The target was ribosome-recycling factor from Syntrophus aciditrophicus, a bacterial protein that helps take ribosomes apart after translation. The site lay on a patch of strands, loops and short helical stretches, and the binder was a 65-residue minibinder built around two helices.

Target sequence: MKDMVFDELKQNMEKGLQALEKSFNKVRTGRASISLLDGIKADYYGTPTPLNQVATLSVPESRQILISPWDTSALNAIEKAIQKSDLGLVPNNDGKVIRISIPPLTEARRKELVKVVRKMAEECKVKLRNARRDANEEFKSMKKNNDISEDQMHDYQDQVQKMTDSYIEKSEDILVQKEKEIMEI

Starting binder: SNLTPEERKRQRKVLLPKVLALGGAMQAMLVEFEKEVKKNPELQGEYEASIARAQAIFLEAPKGL

Predicted starting complex, target first:
């Protein structure tokens, strides 16, 4: 009986943190990432082809993407595809590879992104506290139905609070790491 | 090869998607290898050799088209 309440609480806490991490991965920070190129297709043998199928894509530096075509005959098609992409990326083609420099974030944009990620973390904490409330109400109902003693209810609610505090701390650590990532740009 | 131009064109349409899927798989593996190279720079030579080997495999596959 109590194990079901704690299992559900833990599951909701984990879902809350996973949703926060997923939301943070969608926040663009100006760091180079291969995923910035996901929608770009180059003409290869007459076929629109994703870049990862005709080139090695790598991030040698935090603000540079390196594109090394398997077949150097694809260089101009890849460059043209990037230029047409409307992503504001400027490819530098040296005849063997293409380099893309990702411009740094402005200070104004960094401050804006910090506000966004802080709001996401607060929303996560609200979800964690709601899960705490629901678990505490379940134990209160179990005590009222004589399924557990008053002493057991207080013990279980103390354990609920300790788990909640641990997950709130984890959410704050996730936020701190994201803020550092934004400020390094 | 002894294939007619029309037979070669049809073979290319069947084989090209497979060659491109191979390129994508090789790129995915090299991304993971690059992560290991960043942890252990002595692997840089093996990483570069693997890129060269993958490039050679990719270039040979279209020649059958």
């Amino acid at each position: 009986m109590k194990d079901m309440v704690f299992d559900e609480l833990k599951q909701n806490m984990e879902k809350g943190l996973q949703a926060l991490e997923k939301s943070f991965n969608k926040v663009r920070t100006g760091r180079a990432s291969i995923s910035l190129l996901d929608g770009i297709k180059a003409d290869y043998y007459g076929t629109p082809t994703p870049l990862n199928q005709v080139a090695t894509l790598s991030v040698p530096e935090s603000r540079q993407i390196l594109i090394s075509p398997w077949d150097t005959s694809a260089l101009n098609a890849i460059e043209k595809a990037i230029q047409k992409s409307d992503l504001g990326l400027v490819p530098n083609n040296d005849g063997k590879v293409i380099r893309i420099s990702i411009p740094p974030l402005t200070e104004a944009r960094r401050k804006e992104l910090v506000k966004v990620v802080r709001k996401m973390a607060e929303e996560c904490k609200v979800k964690l506290r709601n899960a705490r409330r629901d678990a505490n109400e379940e134990f209160k109902s179990m005590k009222k139905n004589n399924d557990i003693s008053e002493d057991q209810m207080h013990d279980y609610q103390d354990q609920v609070q300790k788990m909640t505090d641990s997950y709130i701390e984890k959410s704050e650590d996730i936020l701190v790491q994201k803020e550092k990532e934004i400020m390094e740009i | 090869s002894n294939l007619t131009p029309e037979e070669r064109k049809r073979q290319r349409k069947v084989l090209l998607p497979k060659v491109l899927a191979l390129g994508g798989a090789m790129q995915a593996m090299l991304v993971e290898f690059e992560k290991e190279v960043k942890k252990n720079p002595e692997l840089q030579g093996e990483y570069e050799a693997s890129i060269a080997r993958a490039q050679a495999i990719f270039l040979e596959a279209p020649k059958g088209l």

All structures here were generated by a model, and every effect on binding was computed from them rather than measured. Each mutant was compared with the parent sequence, meaning the best design up to that point. The starting binder had no dependable position on the target.

According to the prediction, changing leucine 59 to valine, in the binder's second helix, made it worse at holding the target. Neither version docked convincingly, so contacts could not explain the drop, though valine's branching near the backbone generally suits helices less well.

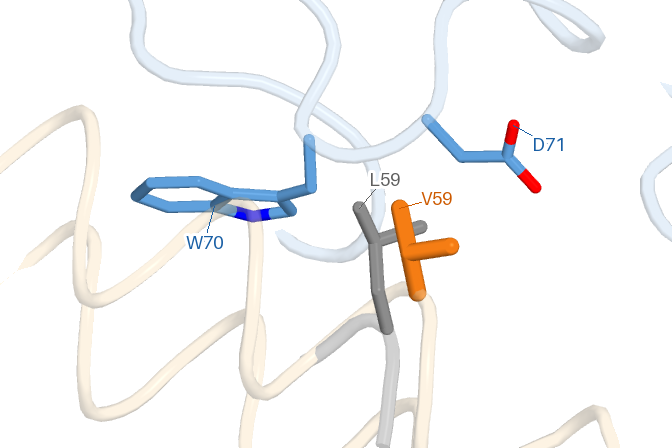
Leucine 59 to valine near target Trp70 and Asp71, with the old side chain gray, the new one orange and target residues blue. Throughout, dashed lines are the polar contacts of just the one model drawn; the text goes by what most predictions agree on, which may be fewer bonds.

Our model estimated that leucine 16 to glutamate, in the first helix, diminished binding. A greasy side chain became a charged one, but the placement was again too uncertain to identify a lost contact.

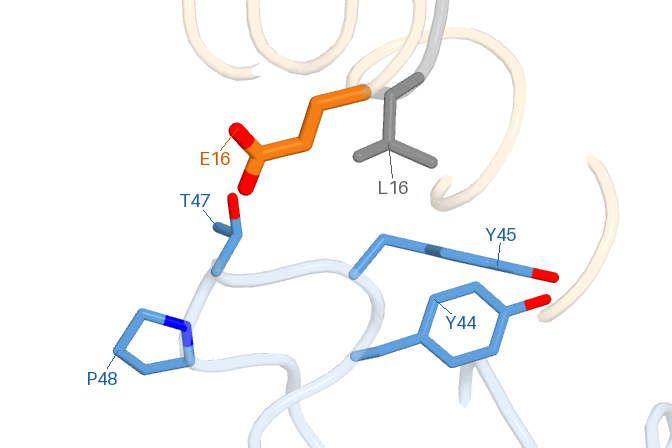
Leucine 16 to glutamate, with target Tyr44, Tyr45, Thr47 and Pro48.

The affinity of the glutamine 27 to alanine mutant was estimated to be lower than that of the parent sequence. This first-helix change removed a side chain capable of hydrogen bonding, and the binder remained unsettled.

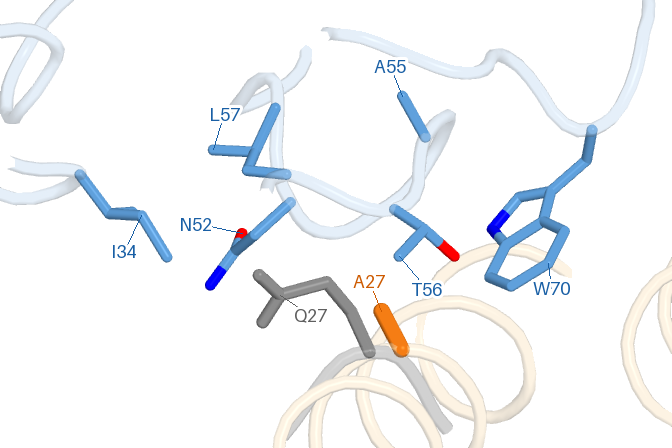
Glutamine 27 to alanine, with target Asn52, Thr56, Leu57 and Trp70.

For glutamine 27 to asparagine, the computed verdict was favorable. The binder now took up a defined position, with Asn27 resting against target Asn52 and hydrogen bonding to the backbone of target Leu57. Asparagine is one carbon shorter than glutamine, which may have put its amide at a suitable distance from that strand. This mutant became the parent sequence.

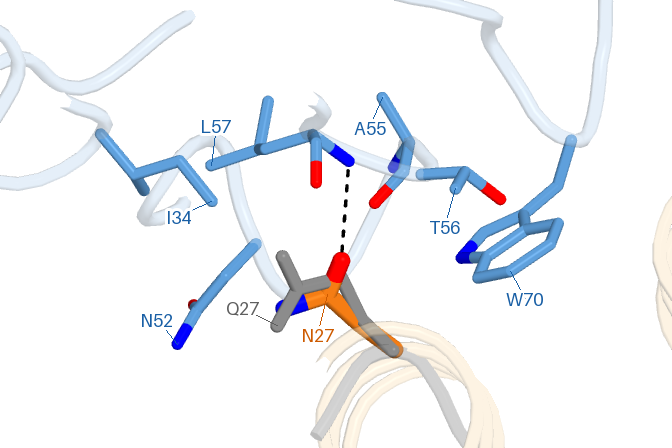
Glutamine 27 to asparagine, with target Asn52, Thr56, Leu57 and Trp70.

The mutant combining glutamate 34 to aspartate with glutamine 55 to tyrosine was predicted to bind much less strongly. From the first helix, Glu34 had touched target Ser58 and hydrogen bonded to the Val59 backbone. From the second, Gln55 had lain against target Trp70 and bonded to the Pro69 backbone. The mutant could not be placed reliably, and either the shorter acid or the bulky ring might have been responsible.

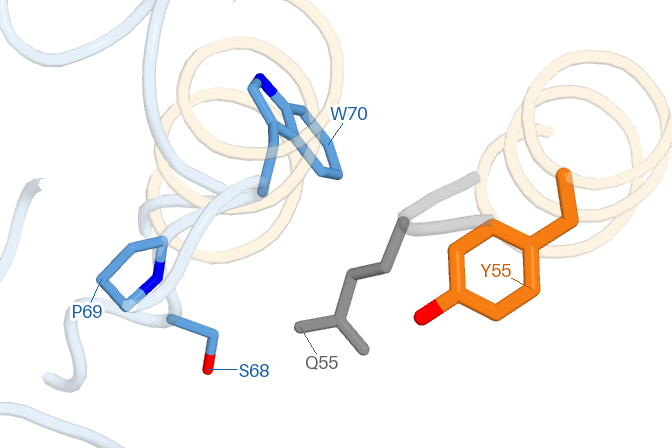
Glutamine 55 to tyrosine, overlaid on the parent's pose, with target Ser68, Pro69 and Trp70.

With glutamate 34 to proline and tyrosine 47 to histidine, the binder was expected to grip far less tightly. Its docking became uncertain. Tyr47, in the second helix, had only grazed target Thr56 and Ser58. Proline could not replace the Glu34 hydrogen bond and tends to break helices, making it a plausible but unproven cause.

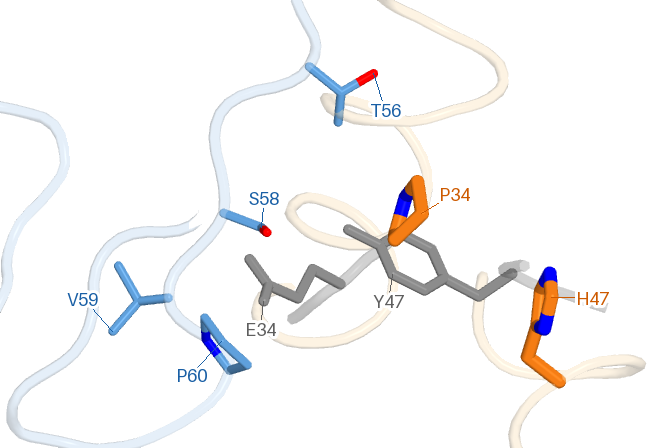
Glutamate 34 to proline and tyrosine 47 to histidine, overlaid on the parent's pose, with target Thr56, Ser58, Val59 and Pro60.

Valine 31 to glutamine made the binder better at holding the target, according to the prediction. Both side chains merely brushed target Ile34 and Leu57 from the first helix, and binder Phe58 lost its contact with target Asp71, so the contacts did not explain the gain. Glutamine may simply have suited a helical position at the rim. The change joined Asn27 in the parent sequence.

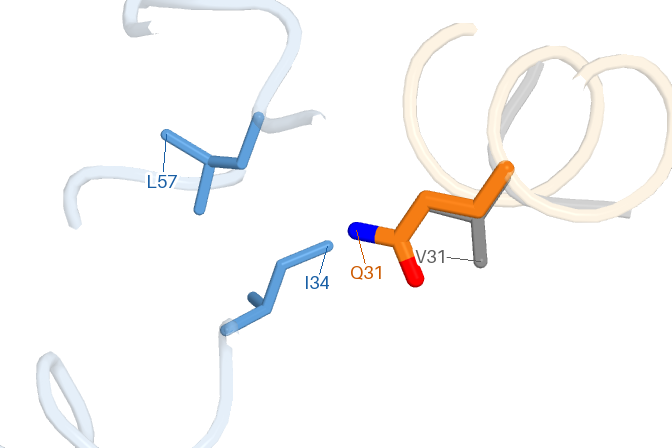
Valine 31 to glutamine, with target Ile34 and Leu57.

The model estimated that leucine 16 to valine together with glycine 24 to serine sharply diminished binding. Leu16 had leaned on target Tyr44, while Gly24, further along the same helix, had sat just within reach of target Asn52 and Gln53. The defined pose disappeared, perhaps because valine fell short of the ring or serine crowded a close approach.

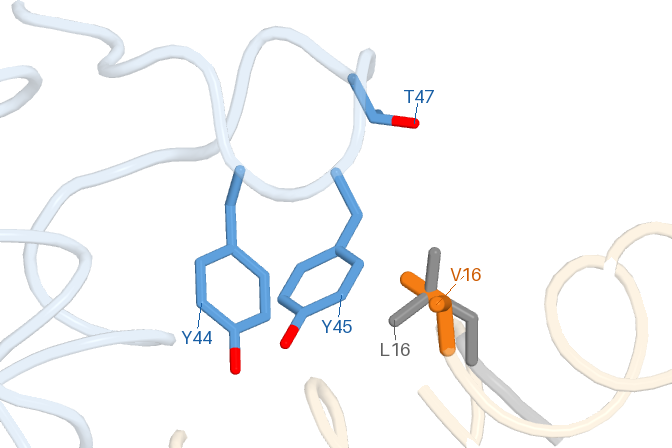
Leucine 16 to valine, with target Tyr44, Tyr45 and Thr47.

For lysine 13 to arginine plus isoleucine 51 to methionine, estimated affinity was lower than the parent's. First-helix position 13 made no lasting contact either way, and methionine in the second helix met target Thr56 as isoleucine had. Elsewhere, however, binder Glu34 let go of target Ser58 and Val59, and Gln55 lost its bond to target Pro69. This suggested a shift in the binder's seating, which could not be assigned to either change alone.

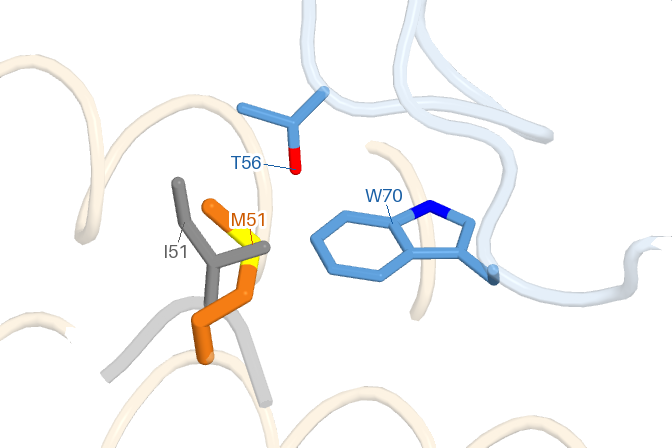
Isoleucine 51 to methionine, with target Thr56 and Trp70.

Leucine 20 to isoleucine with asparagine 27 to arginine drew a strongly unfavorable computed verdict. Leu20, in the first helix, had nestled among target Tyr44, Thr49 and Gln53, and Asn27 had bonded to the Leu57 backbone. No dependable pose remained. Isoleucine's different branching may have spoiled the fit, or arginine may have been too long for asparagine's place.

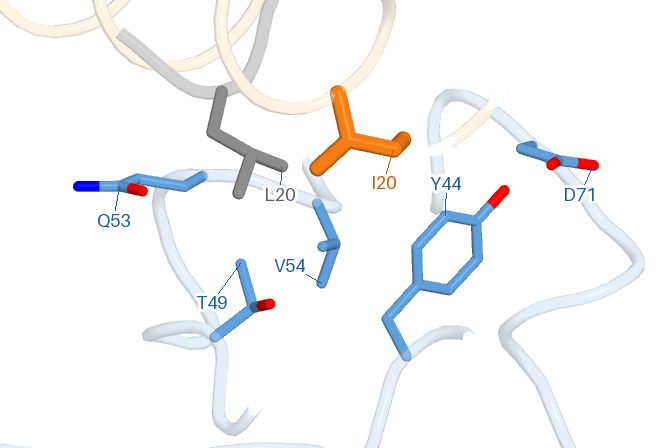
Leucine 20 to isoleucine, with target Tyr44, Thr49 and Gln53.

The glycine 23 to valine mutant was predicted to bind far less strongly. In the first helix, Gly23 had lightly touched target Asn52, Gln53 and Trp70, and with valine the binder no longer settled. A glycine facing the target can matter for the room it leaves, and a branched side chain probably obstructed that approach.

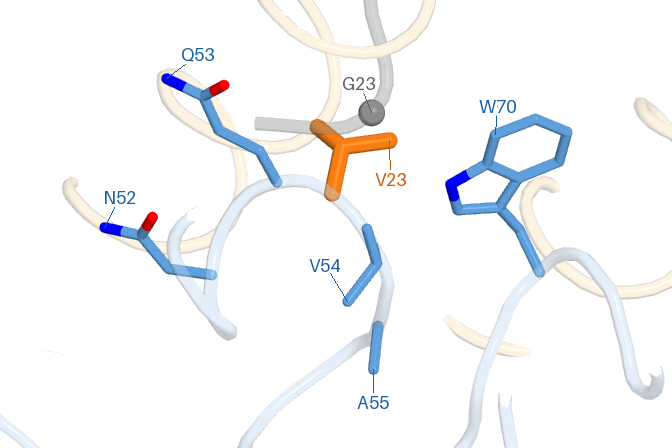
Glycine 23 to valine, with target Asn52, Gln53 and Trp70.

The leucine 59 to glutamate form was modelled as gripping much less tightly. Leu59 had rested against target Asp71, so the change would have brought two negative charges together, and the placement became unreliable. Repulsion could not explain the earlier result with valine, however, so leucine's shape or helix preference probably mattered too.

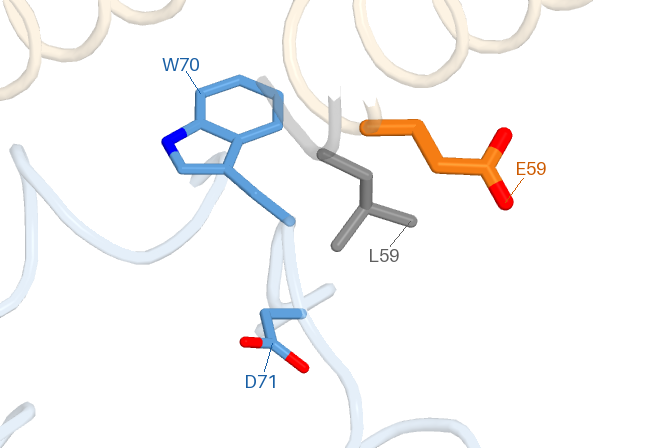
Leucine 59 to glutamate, overlaid on the parent's pose, with target Trp70 and Asp71.

According to the prediction, glutamate 36 to leucine made the binder far worse at holding the target. The pose was lost even though this first-helix residue had made no consistent target contact. The interface offered no explanation, and an effect on the binder's own fold was only a possibility.

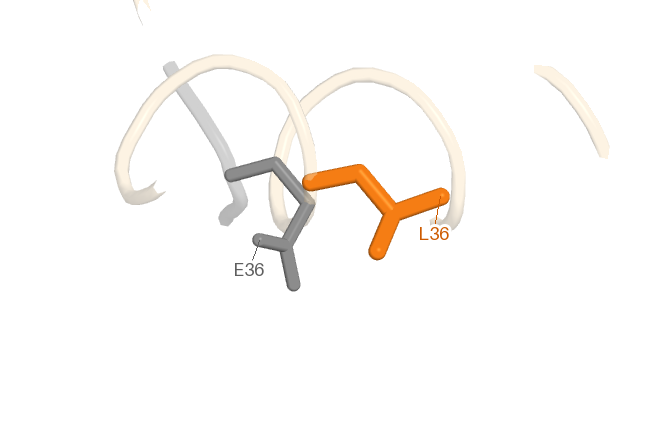
Glutamate 36 to leucine, with no target residue close enough to be drawn.

Our model estimated that glutamate 34 to glutamine with isoleucine 51 to aspartate greatly diminished binding. The binder again lacked a clear position. Glutamine kept the length but not the charge of the residue that had bonded to target Val59, while aspartate put a charge where Ile51 had met target Thr56. Either could have done the damage.

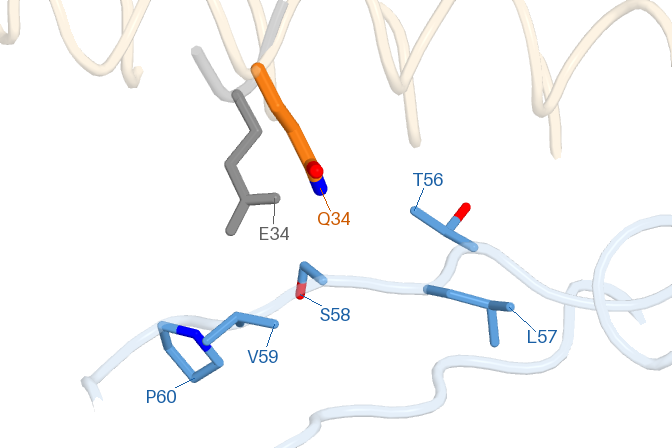
Glutamate 34 to glutamine, with target Ser58, Val59 and Pro60.

Estimated affinity for the asparagine 27 to leucine mutant was far below the parent's. Leucine is similar in size and shape, but its side chain could not hydrogen bond to the target's Leu57 backbone, and the docking became uncertain. Alongside the glutamine and alanine results, this suggested that the position needed both polarity and a particular reach.

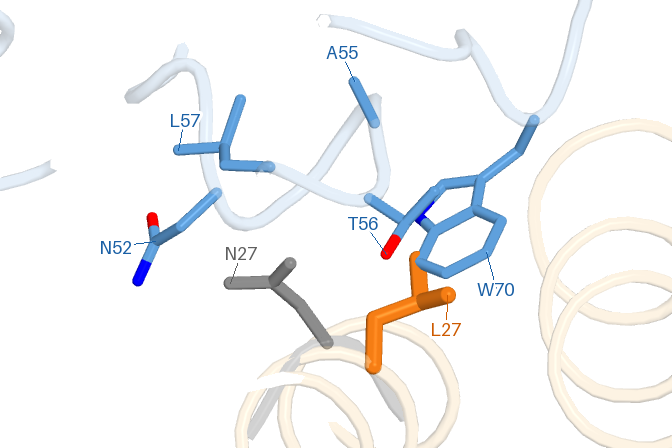
Asparagine 27 to leucine, overlaid on the parent's pose, with target Asn52, Thr56, Leu57 and Trp70.

For valine 14 to alanine with proline 62 to lysine, the computed verdict was strongly favorable. Position 14, in the first helix, stayed clear of the target. Pro62, at the end of the second helix, had made no lasting contact, whereas Lys62 hydrogen bonded to target Tyr45 and lay against Asp71 in a salt bridge. Binder Leu16 also reached target Tyr45, and Phe58 regained Asp71. The new contacts pointed toward lysine, but both changes could also have steadied the helices, and neither was tested alone. Both entered the parent sequence.

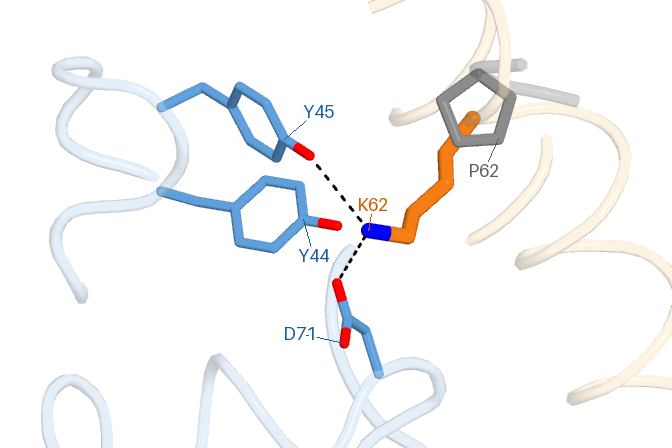
Proline 62 to lysine, with target Tyr44, Tyr45 and Asp71.

The lysine 62 to methionine mutant was predicted to bind about as strongly as the parent sequence. Methionine gave up the hydrogen bond and salt bridge and instead lay against target Tyr44 and Tyr45. Binder Asn27 gained packing and a hydrogen bond with target Thr56, while Arg12 and Leu16 lost target Tyr45 and Phe58 lost Asp71. The salt bridge therefore seemed replaceable by nonpolar packing. The parent kept its lysine.

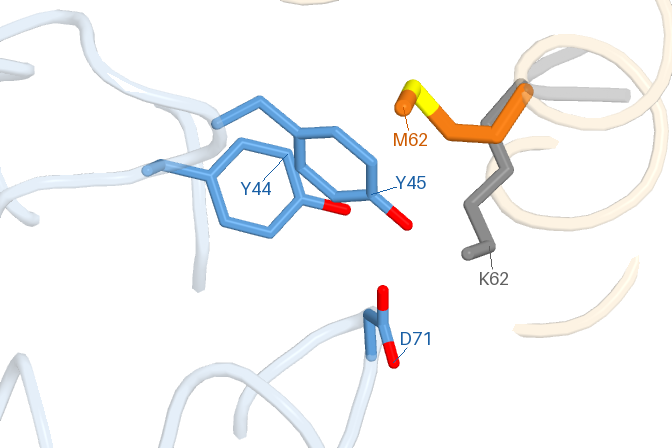
Lysine 62 to methionine, with target Tyr44, Tyr45 and Asp71.

The best design overall carried valine 14 to alanine, glutamine 27 to asparagine, valine 31 to glutamine and proline 62 to lysine. It was predicted to bind far better than the starting binder, with a confidently modelled interface.

Final binder: SNLTPEERKRQRKALLPKVLALGGAMNAMLQEFEKEVKKNPELQGEYEASIARAQAIFLEAKKGL

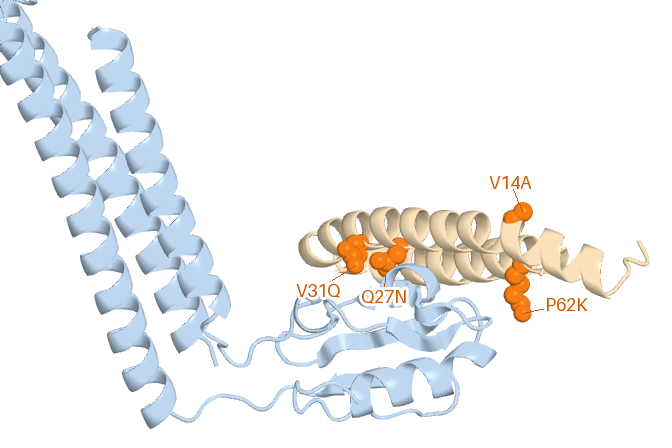
The final complex, with the target pale blue, the binder pale orange and side chains that differ from the start as orange spheres.

The predictions favored a binder that covered the target's aromatic residues while hydrogen bonding to its backbone. Binder Met26, Asn27, Leu30, Ala54, Gln55 and Phe58 surrounded target Trp70, while Arg12, Leu16, Leu20, Phe58 and Leu65 covered Tyr44 and Tyr45, although several of these positions were never varied. Asparagine was the preferred residue at 27, bonding to target Leu57. Binder Glu34 and Lys38 bonded to the target's Val59 backbone and Gln55 to that of Pro69, but Glu34 and Gln55 were changed only in double mutants, so their individual importance remained uncertain.

Elsewhere on the binder, the predictions favored leucine at 16 and 59, glutamine over valine at 31, and a long side chain at 62, either lysine or methionine, in designs carrying Ala14. They argued against bulk at Gly23, an acid at 16 or beside target Asp71 at 59, a nonpolar residue at 27, and leucine in place of Glu36, even though that position lay away from the interface.